Side chains against a pentapeptide repeat protein: following a minibinder design

The target is a pentapeptide repeat-containing protein from Rhodobacterales, and the binder is an 80-residue minibinder.

Target sequence: MYAIPLVATLLLAAQNASADPNAEIRMLGNCADCAITGEDYSDRPLMGLDLSNADVSDVDFSNTSMSVAVLDGARLNGVNFDGADLRGATFVNARLSNVSFAGADLTGAVFEGAVLVDSDLSAARLCKTQLPDDAMANDGCGEN
Starting binder sequence: DREERIKELVKIIEALIKELLSEPAFDPNTRKFRQIKIFFQDLKENPAGDTVSLLEQLVQVLQMMLIEVLEKEAEEAAAQ

The predicted pose of the binder on its target:
């Protein structure tokens, strides 16, 4: 009768072929399910960036403004968040390997269910920060 | 000046949150919205040199969330 599955197929293919993931690394960017490797995004304003379920390797996010960013389910390997503002960011069920947070601000950040390997949170500011084991860290509350 | 700009941005953000909470399609019990509220409260309690810039960015985030909710409501109404 009708059935224009070709049109639906073309729309799906266009969606799947569309984005340069590097272009989505911006404030309010939607890089869910992205794969990003070897990029330098240091010093950028990235509030609300969505990296949910992204595969991120050897990326520099140092000194970024990444408040309330979403990294739930992301796989992070060799990522640098040194000095980043990660207040309110979420890493629920994320997998972190060789990730640096030295000098980052993790106030209010959520690591529920996250798996951390060679990724030390104690070098960051921890205030009202939910750790992978559901403990709350407050070591950095009241910093000058 | 900077202090007056902060007061203005706080009022704008509070109005945007109130608008979001008034929309039937908005779910106030998401992790994202909880994290936004925590962040907003921290900015109000601990102002710093970048507070104006961060509040301006938060306005943009909340405006986008409101647009998404309104688009969802329009789509649902059109599907009737």
């Amino acid at each position: 009768m009708y059935a224009i599955p070709l049109v639906a197929t073309l729309l799906l293919a266009a969606q799947n072929a569309s984005a340069d993931p590097n272009a989505e690394i911006r404030m309010l960017g939607n890089c869910a399910d992205c794969a990003i490797t070897g990029e330098d995004y240091s010093d950028r304003p990235l509030m609300g960036l969505d990296l949910s379920n992204a595969d991120v390797s050897d990326v520099d996010f140092s000194n970024t403004s990444m408040s309330v960013a979403v990294l739930d389910g992301a796989r992070l390997n060799g990522v640098n968040f040194d000095g980043a503002d990660l207040r309110g960011a979420t890493f629920v069920n994320a997998r972190l390997s060789n990730v640096s947070f030295a000098g980052a601000d993790l106030t209010g950040a959520v690591f529920e269910g996250a798996v951390l390997v060679d990724s030390d949170l104690s070098a960051a500011r921890l205030c009202k920060t939910q750790l992978p084991d559901d403990a709350m860290a407050n070591d950095g509350c009241g910093e000058n | 000046d900077r202090e007056e700009r902060i007061k203005e941005l706080v009022k704008i953000i509070e109005a945007l949150i109130k608008e979001l909470l008034s929309e039937p399609a908005f779910d106030p019990n998401t992790r994202k919205f909880r994290q936004i509220k925590i962040f907003f409260q921290d900015l109000k309690e601990n102002p710093a040199g970048d507070t104006v810039s961060l509040l301006e960015q938060l306005v943009q985030v909340l405006q986008m969330m409101l647009i998404e909710v309104l688009e969802k409501e329009a789509e649902e109404a059109a599907a009737q």

Everything below, structures and outcomes alike, is computed; nothing has been measured in a lab.

Pentapeptide repeat proteins coil their chain into a stacked, roughly four-sided helix of short strands and loops. The site here lies mostly on the loops. It offers nonpolar side chains (M27, L28, M47, V68, V70), small or polar residues (G48, S65, S67, G88, T90) and charges of both signs (R26, R87 and K128 positive, D50 and D72 negative).

The binder meets it with two helices. On helix 2, R31 forms a salt bridge with the target's D72, Q35 hydrogen-bonds to the backbone of G88 and G108, I36 lies against V68, F39 covers M47, S67, V68 and R87, and D42 pairs with R87. On helix 3, Q57, L58, Q60, V61 and M64 line up along M27, L28 and M47, with Q57 also hydrogen-bonding to S65.

Each mutant is compared with the baseline, the best design so far, which at first is the starting design.

Q: Would R31Q make the binder better? In the baseline, R31 on helix 2 holds a salt bridge with the target's D72 and rests against T90 and V92.

A: Probably not; it is predicted to be worse, and the baseline stays. Q31 keeps only its contact with T90. Glutamine carries no charge, so losing the ionic pair with D72 is a likely cost in this setting.

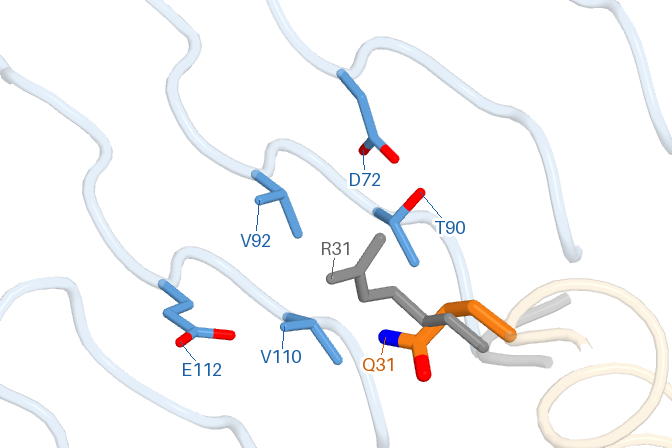
Close-up of R31Q, with the old side chain in gray, the new one in orange and the target's D72, T90, V92, V110 and E112 in blue. Throughout, dashed lines are the polar contacts of just the one model drawn; some don't hold up in repeat predictions, and the text doesn't count them.

Q: Explain how Q60H changes binding to the target. Q60, on helix 3, sits against the target's M27.

A: It should leave binding about as it is, so the baseline is kept. H60 still sits against M27. Both side chains are polar and of moderate size, which may be why the swap is tolerated.

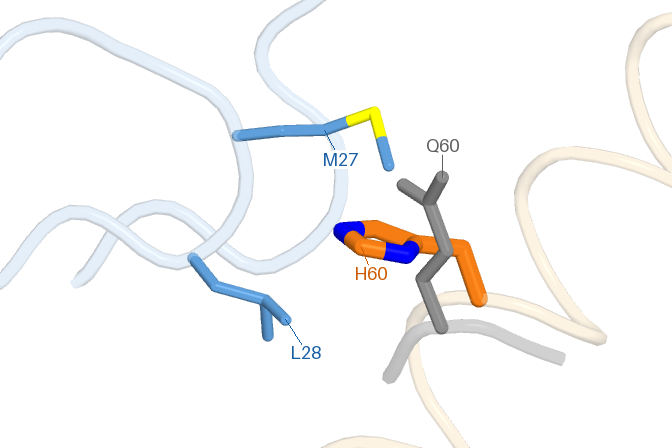
Close-up of Q60H beside the target's M27 and L28.

Q: Would the R31V/L43W variant be preferred over the baseline for engaging the target? R31 has its salt bridge with D72 and its contacts with T90 and V92, while L43, further along helix 2, only grazes R87.

A: No; the baseline is predicted to bind far better, and it stays. The mutant has no reliably modelled placement, so its contacts can't be read. Valine cannot pair with D72, which may contribute, but the bulky tryptophan arrives at the same time and the two effects can't be separated.

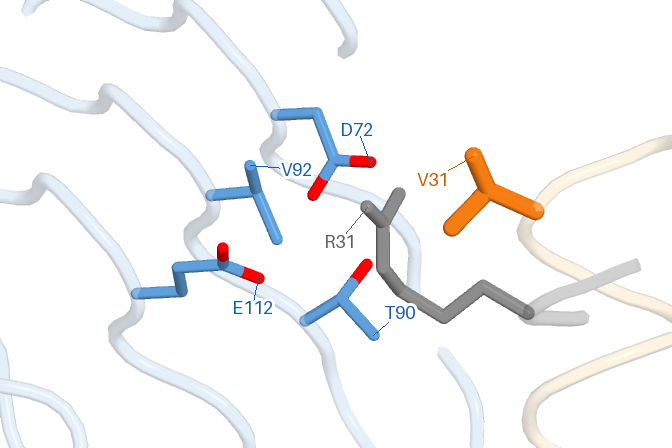
Close-up of R31V with the target's D72, T90, V92 and E112.

Q: Would R31K/Q60R make the binder better? R31 again starts from its D72 salt bridge and its contacts with T90 and V92, and Q60 from its place against M27.

A: Probably not; it looks far worse in the prediction, and the baseline is unchanged. The model can't place this mutant dependably either. Lysine keeps the positive charge at 31, so charge alone doesn't account for the drop, and the contacts don't show which mutation matters more.

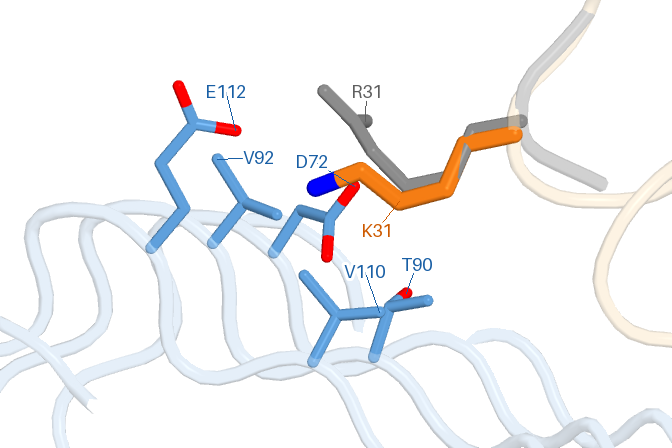
Close-up of R31K laid onto the earlier design's pose, with the target's D72, T90, V92, V110 and E112.

Q: Explain how L43H changes binding to the target. L43 makes only slight contact with R87.

A: It is predicted to erode binding, so the baseline stays. That is surprising on paper: H43 hydrogen-bonds to R87, and the binder's K32 gains a hydrogen bond to the backbone of G48. The contacts don't explain the loss.

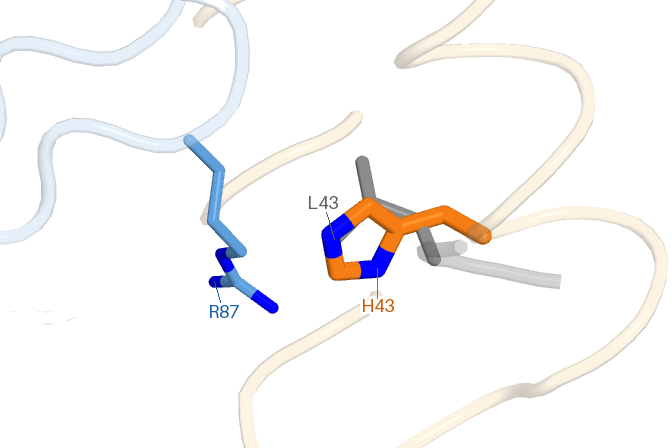
Close-up of L43H with the target's R87.

Q: Would the I38T/L54I variant be preferred over the baseline for engaging the target? I38 on helix 2 brushes G108, and L54 on helix 3 lightly touches M47, S65, D85 and R87.

A: No; neither is expected to bind better, and the baseline is kept. T38 loses its touch on G108, while I54 keeps all of L54's light contacts. Elsewhere, Q35 now reaches V68 and V61 reaches M27. Leucine and isoleucine are similar in size and polarity, which fits the flat result.

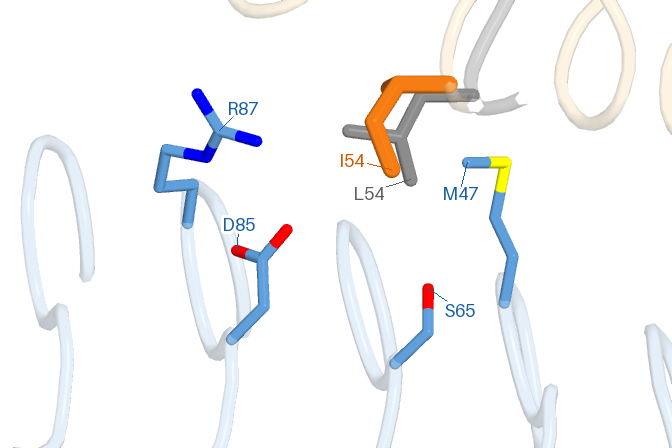
Close-up of L54I with the target's M47, S65, D85 and R87.

Q: Would Q35D/I38M make the binder better? Q35 hydrogen-bonds to the backbone of G88 and G108 and lies against G88 and T90; I38 just brushes G108.

A: Probably not; the prediction is far worse, and the baseline stays. No trustworthy placement emerges for the mutant. Aspartate is shorter than glutamine and negatively charged, so it may be a poor replacement at 35, though I38M could share the blame.

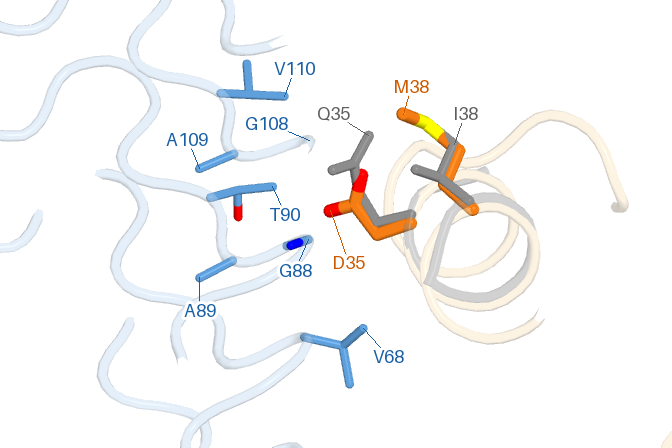
Close-up of Q35D and I38M laid onto the earlier design's pose, with the target's V68, G88, A89, T90, G108, A109 and V110.

Q: Explain how L58V changes binding to the target. L58, on helix 3, rests against M47.

A: It is predicted to erode binding badly, and the baseline is retained. The mutant's position on the target is too uncertain to read contacts from. Valine is smaller than leucine, so lost nonpolar bulk near M47 is a plausible reason.

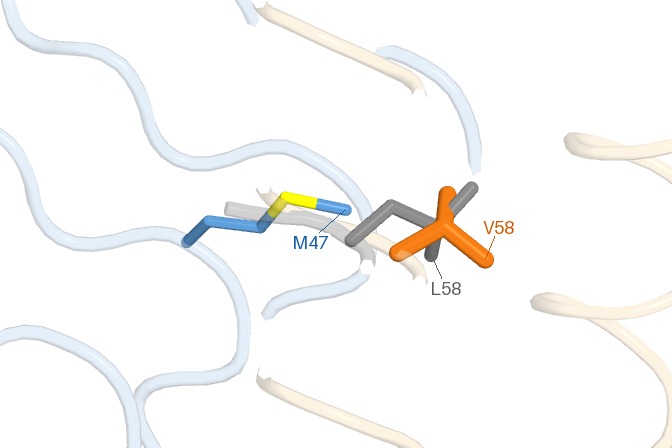
Close-up of L58V with the target's M47.

Q: Would the K32V variant be preferred over the baseline for engaging the target? K32, on helix 2, has no lasting contact with the target.

A: Yes, it is predicted to bind better, and K32V is carried into the new baseline. V32 now rests against G48. R31 also reaches V70, Q35 reaches V68, and D42 forms a salt bridge with K128. A nonpolar side chain probably suits this spot better than a charged one that had no partner.

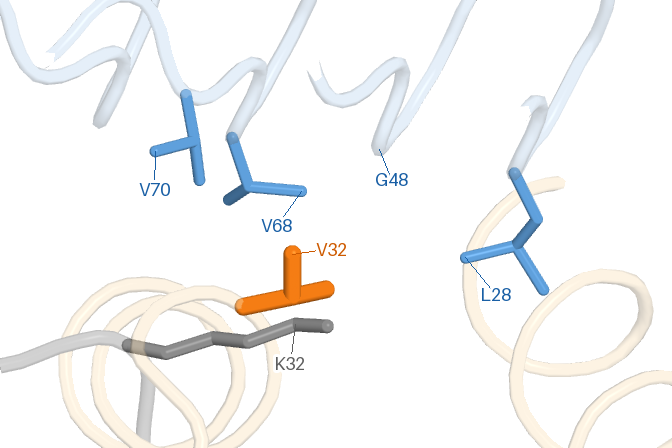
Close-up of K32V with the target's L28, G48, V68 and V70.

Q: Would I36K make the binder better? In the new baseline, I36 on helix 2 lightly touches V68.

A: Probably not; it is predicted to be far worse, and the K32V baseline stays. The mutant can't be placed with any assurance. Lysine brings a positive charge to a position facing nonpolar V68, a likely mismatch.

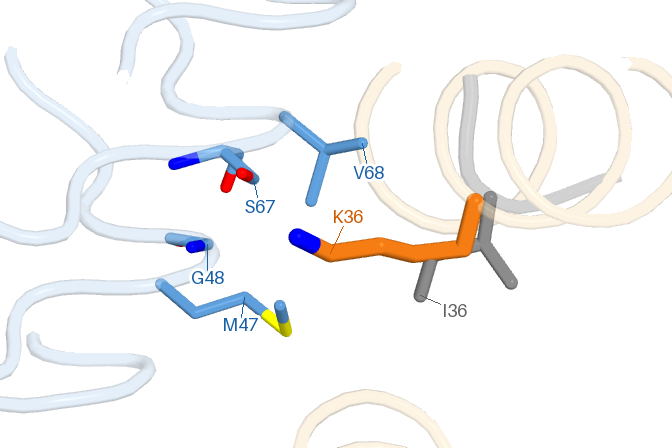
Close-up of I36K laid onto the earlier design's pose, with the target's M47, G48, S67 and V68.

Q: Explain how R31Q/L54T changes binding to the target. R31 now touches V70 and T90 as well as pairing with D72, and L54 lies against R87.

A: It is predicted to boost binding strongly, and both mutations join the baseline. Q31 keeps V70 and T90 and swaps the salt bridge for a hydrogen bond to D72, while T54 hydrogen-bonds to R87. A polar side chain beside charged R87 is a reasonable part of the explanation. Still, R31Q alone looked worse in the starting design, and here it comes with L54T and on top of K32V, so neither mutation can claim the gain.

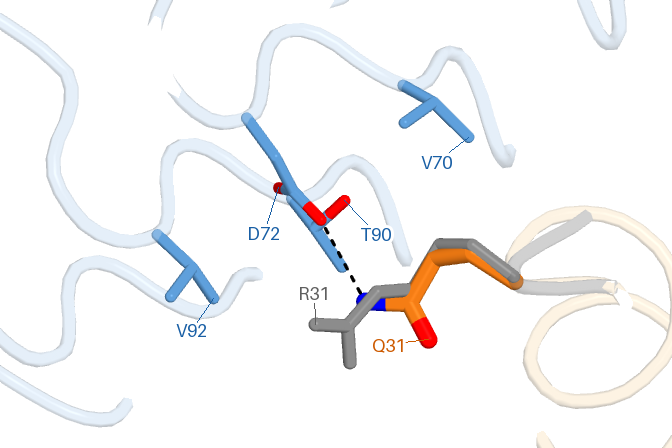
Close-up of R31Q with the target's V70, D72, T90 and V92.

Q: Would the I36V/L58R variant be preferred over the baseline for engaging the target? I36 sits against V68, and L58 against M47.

A: No; the baseline is predicted to bind far better, and it stays. The mutant has no dependable pose. Arginine puts a charge where leucine met nonpolar M47, a likely problem, but the change at 36 can't be ruled out as a contributor.

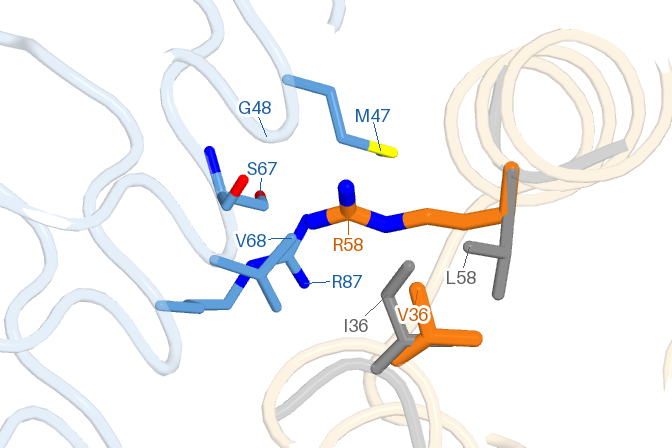
Close-up of I36V and L58R laid onto the earlier design's pose, with the target's M47, G48, S67, V68 and R87.

Q: Would V10A/Q35N make the binder better? V10, on helix 1, has no lasting contact with the target. Q35 lies against V68 and T90 and hydrogen-bonds to the backbone of G88.

A: Probably, yes; it is predicted to be better, and both mutations are carried forward. N35 hydrogen-bonds to the backbone of V68 and A69 and to T90, and still touches V68. V32 now reaches V70 too, and the binder's D50 is no longer close to the like-charged D85. In exchange, Q31 loses its hydrogen bond to D72 and L58 has a weaker hold on M47. The shorter amide at 35 may suit this edge well, but V10A came with it, so the credit stays unassigned.

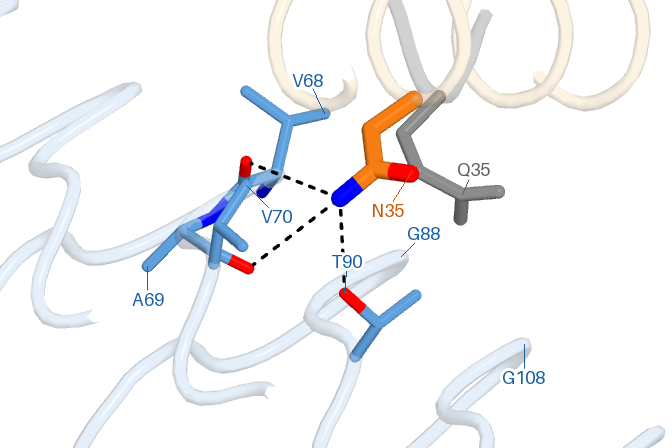
Close-up of Q35N with the target's V68, A69, V70, G88, T90 and G108.

Q: Explain how F39I changes binding to the target. F39, on helix 2, covers S67, V68 and R87.

A: It is predicted to erode binding severely, so the baseline holds. I39 only skims V68, R87 and G88. N35 loses its hydrogen bonds to the backbone of V68 and A69, and the binder's D50 comes close to the like-charged D105. Isoleucine is smaller and not aromatic, so it probably covers this patch less well.

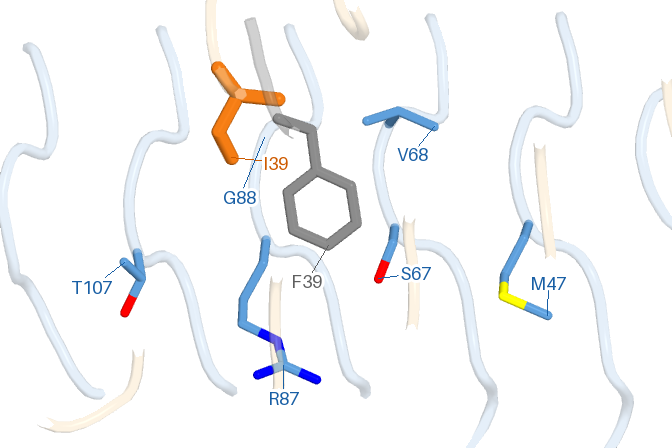
Close-up of F39I with the target's M47, S67, V68, R87, G88 and T107.

Q: Would the L58F/E68A variant be preferred over the baseline for engaging the target? L58 now just grazes M47, and E68, also on helix 3, just grazes R26.

A: No; the baseline is predicted to bind far better, and it is kept. The whole binder shifts. F58 lands against V68, A68 touches nothing lasting, and F39 leaves S67 for G88 and T107. N35 loses its hydrogen bonds to the backbone of V68 and A69, though the backbone of N46 gains one to K128. Phenylalanine's extra bulk may be hard to fit at 58, but E68A could also play a part.

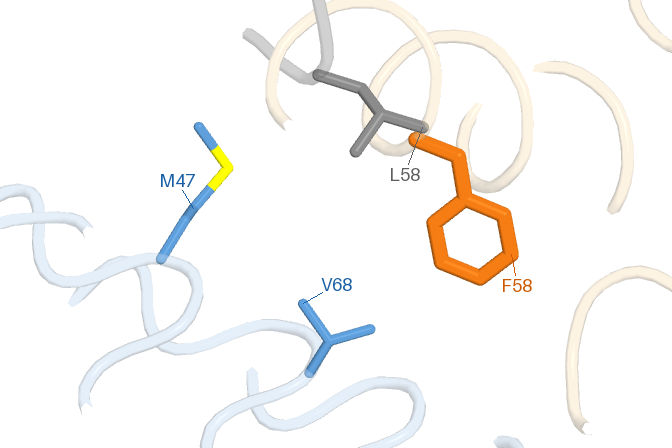
Close-up of L58F with the target's M47 and V68.

Q: Would F39Q/L58V make the binder better? F39 covers S67, V68 and R87, and L58 grazes M47.

A: Probably not; it is predicted to be far worse, and the baseline stays. Q39 keeps V68 but gives up S67 and R87, while V58 does rest against M47. Replacing a large aromatic with a polar side chain is a likely cost, though the pair can't be split.

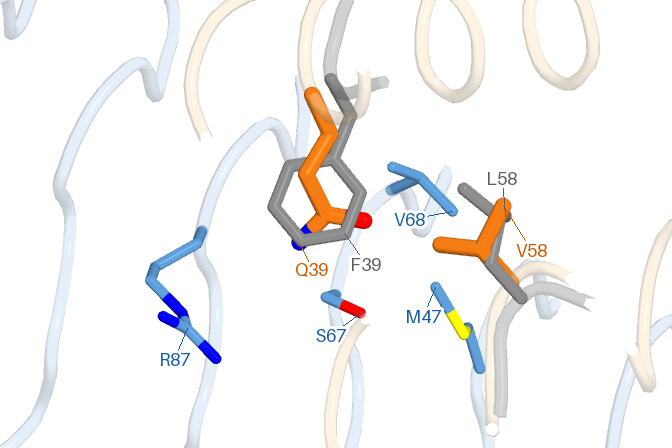
Close-up of F39Q and L58V with the target's M47, S67, V68 and R87.

Q: Explain how D50E/M65E changes binding to the target. D50, in the loop between helices 2 and 3, forms a salt bridge with R87, and M65 on helix 3 lies against L28.

A: It is predicted to erode binding heavily, and the baseline stands. The mutant's pose is not dependable. E65 would set a charge against nonpolar L28, a plausible problem. Glutamate at 50 keeps the negative charge but is longer, and its share of the loss is unknown.

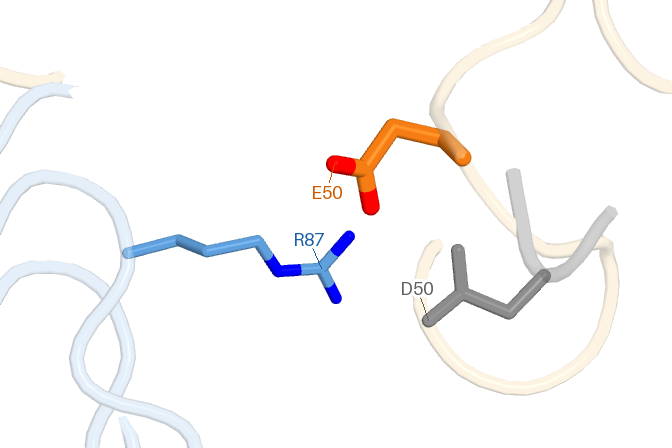
Close-up of D50E laid onto the earlier design's pose, with the target's R87.

The overall best is therefore the baseline that carries V10A, R31Q, K32V, Q35N and L54T. It is predicted to be far better than the starting design, with a confidently modelled interface.

Final binder sequence: DREERIKELAKIIEALIKELLSEPAFDPNTQVFRNIKIFFQDLKENPAGDTVSTLEQLVQVLQMMLIEVLEKEAEEAAAQ

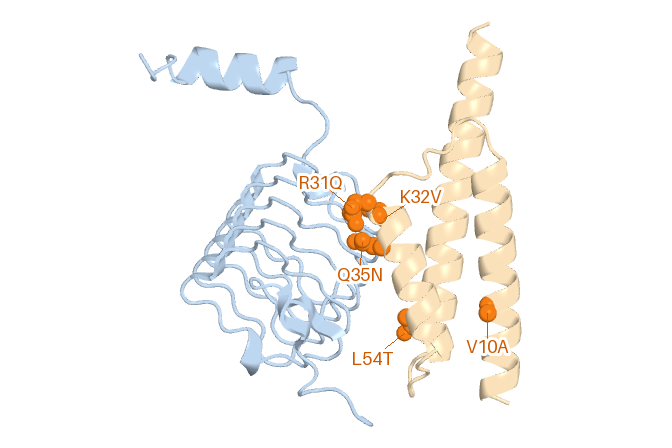
The whole final complex, with the target in pale blue, the binder in pale orange and the side chains that differ from the start as orange spheres.

What does this target want from a binder? The predictions favor a nonpolar core on helix 2, with F39 over S67, V68 and R87, I36 against V68, and V32 against G48 and V70. Position 39 appears to need a large aromatic, since isoleucine alone is far worse and glutamine fares no better in a pair. Position 36 should not take a lysine, and position 32 gains from losing one.

On helix 3, V61, M64 and M65 lie along M27, L28 and M47, where nonpolar side chains are the natural match. Leucine looks best at 58: valine alone is far worse, and arginine and phenylalanine also fail, each alongside another mutation. Q57 adds a hydrogen bond to S65, and position 60 tolerates glutamine or histidine against M27.

Polar groups appear useful around the edges. N35 reaches the backbone of V68 and A69 as well as T90, while D50 and T54 both engage R87. The evidence for asparagine at 35 and threonine at 54 comes from paired mutations, so it is suggestive only. Position 31 depends on its surroundings, as glutamine looked worse in the starting design but belongs to the best one.

The predictions advise against charges facing the methionines, L28 or V68, and against trimming F39 or L58. They also warn against trusting a single new hydrogen bond: L43H gained one to R87 and was still predicted to be worse.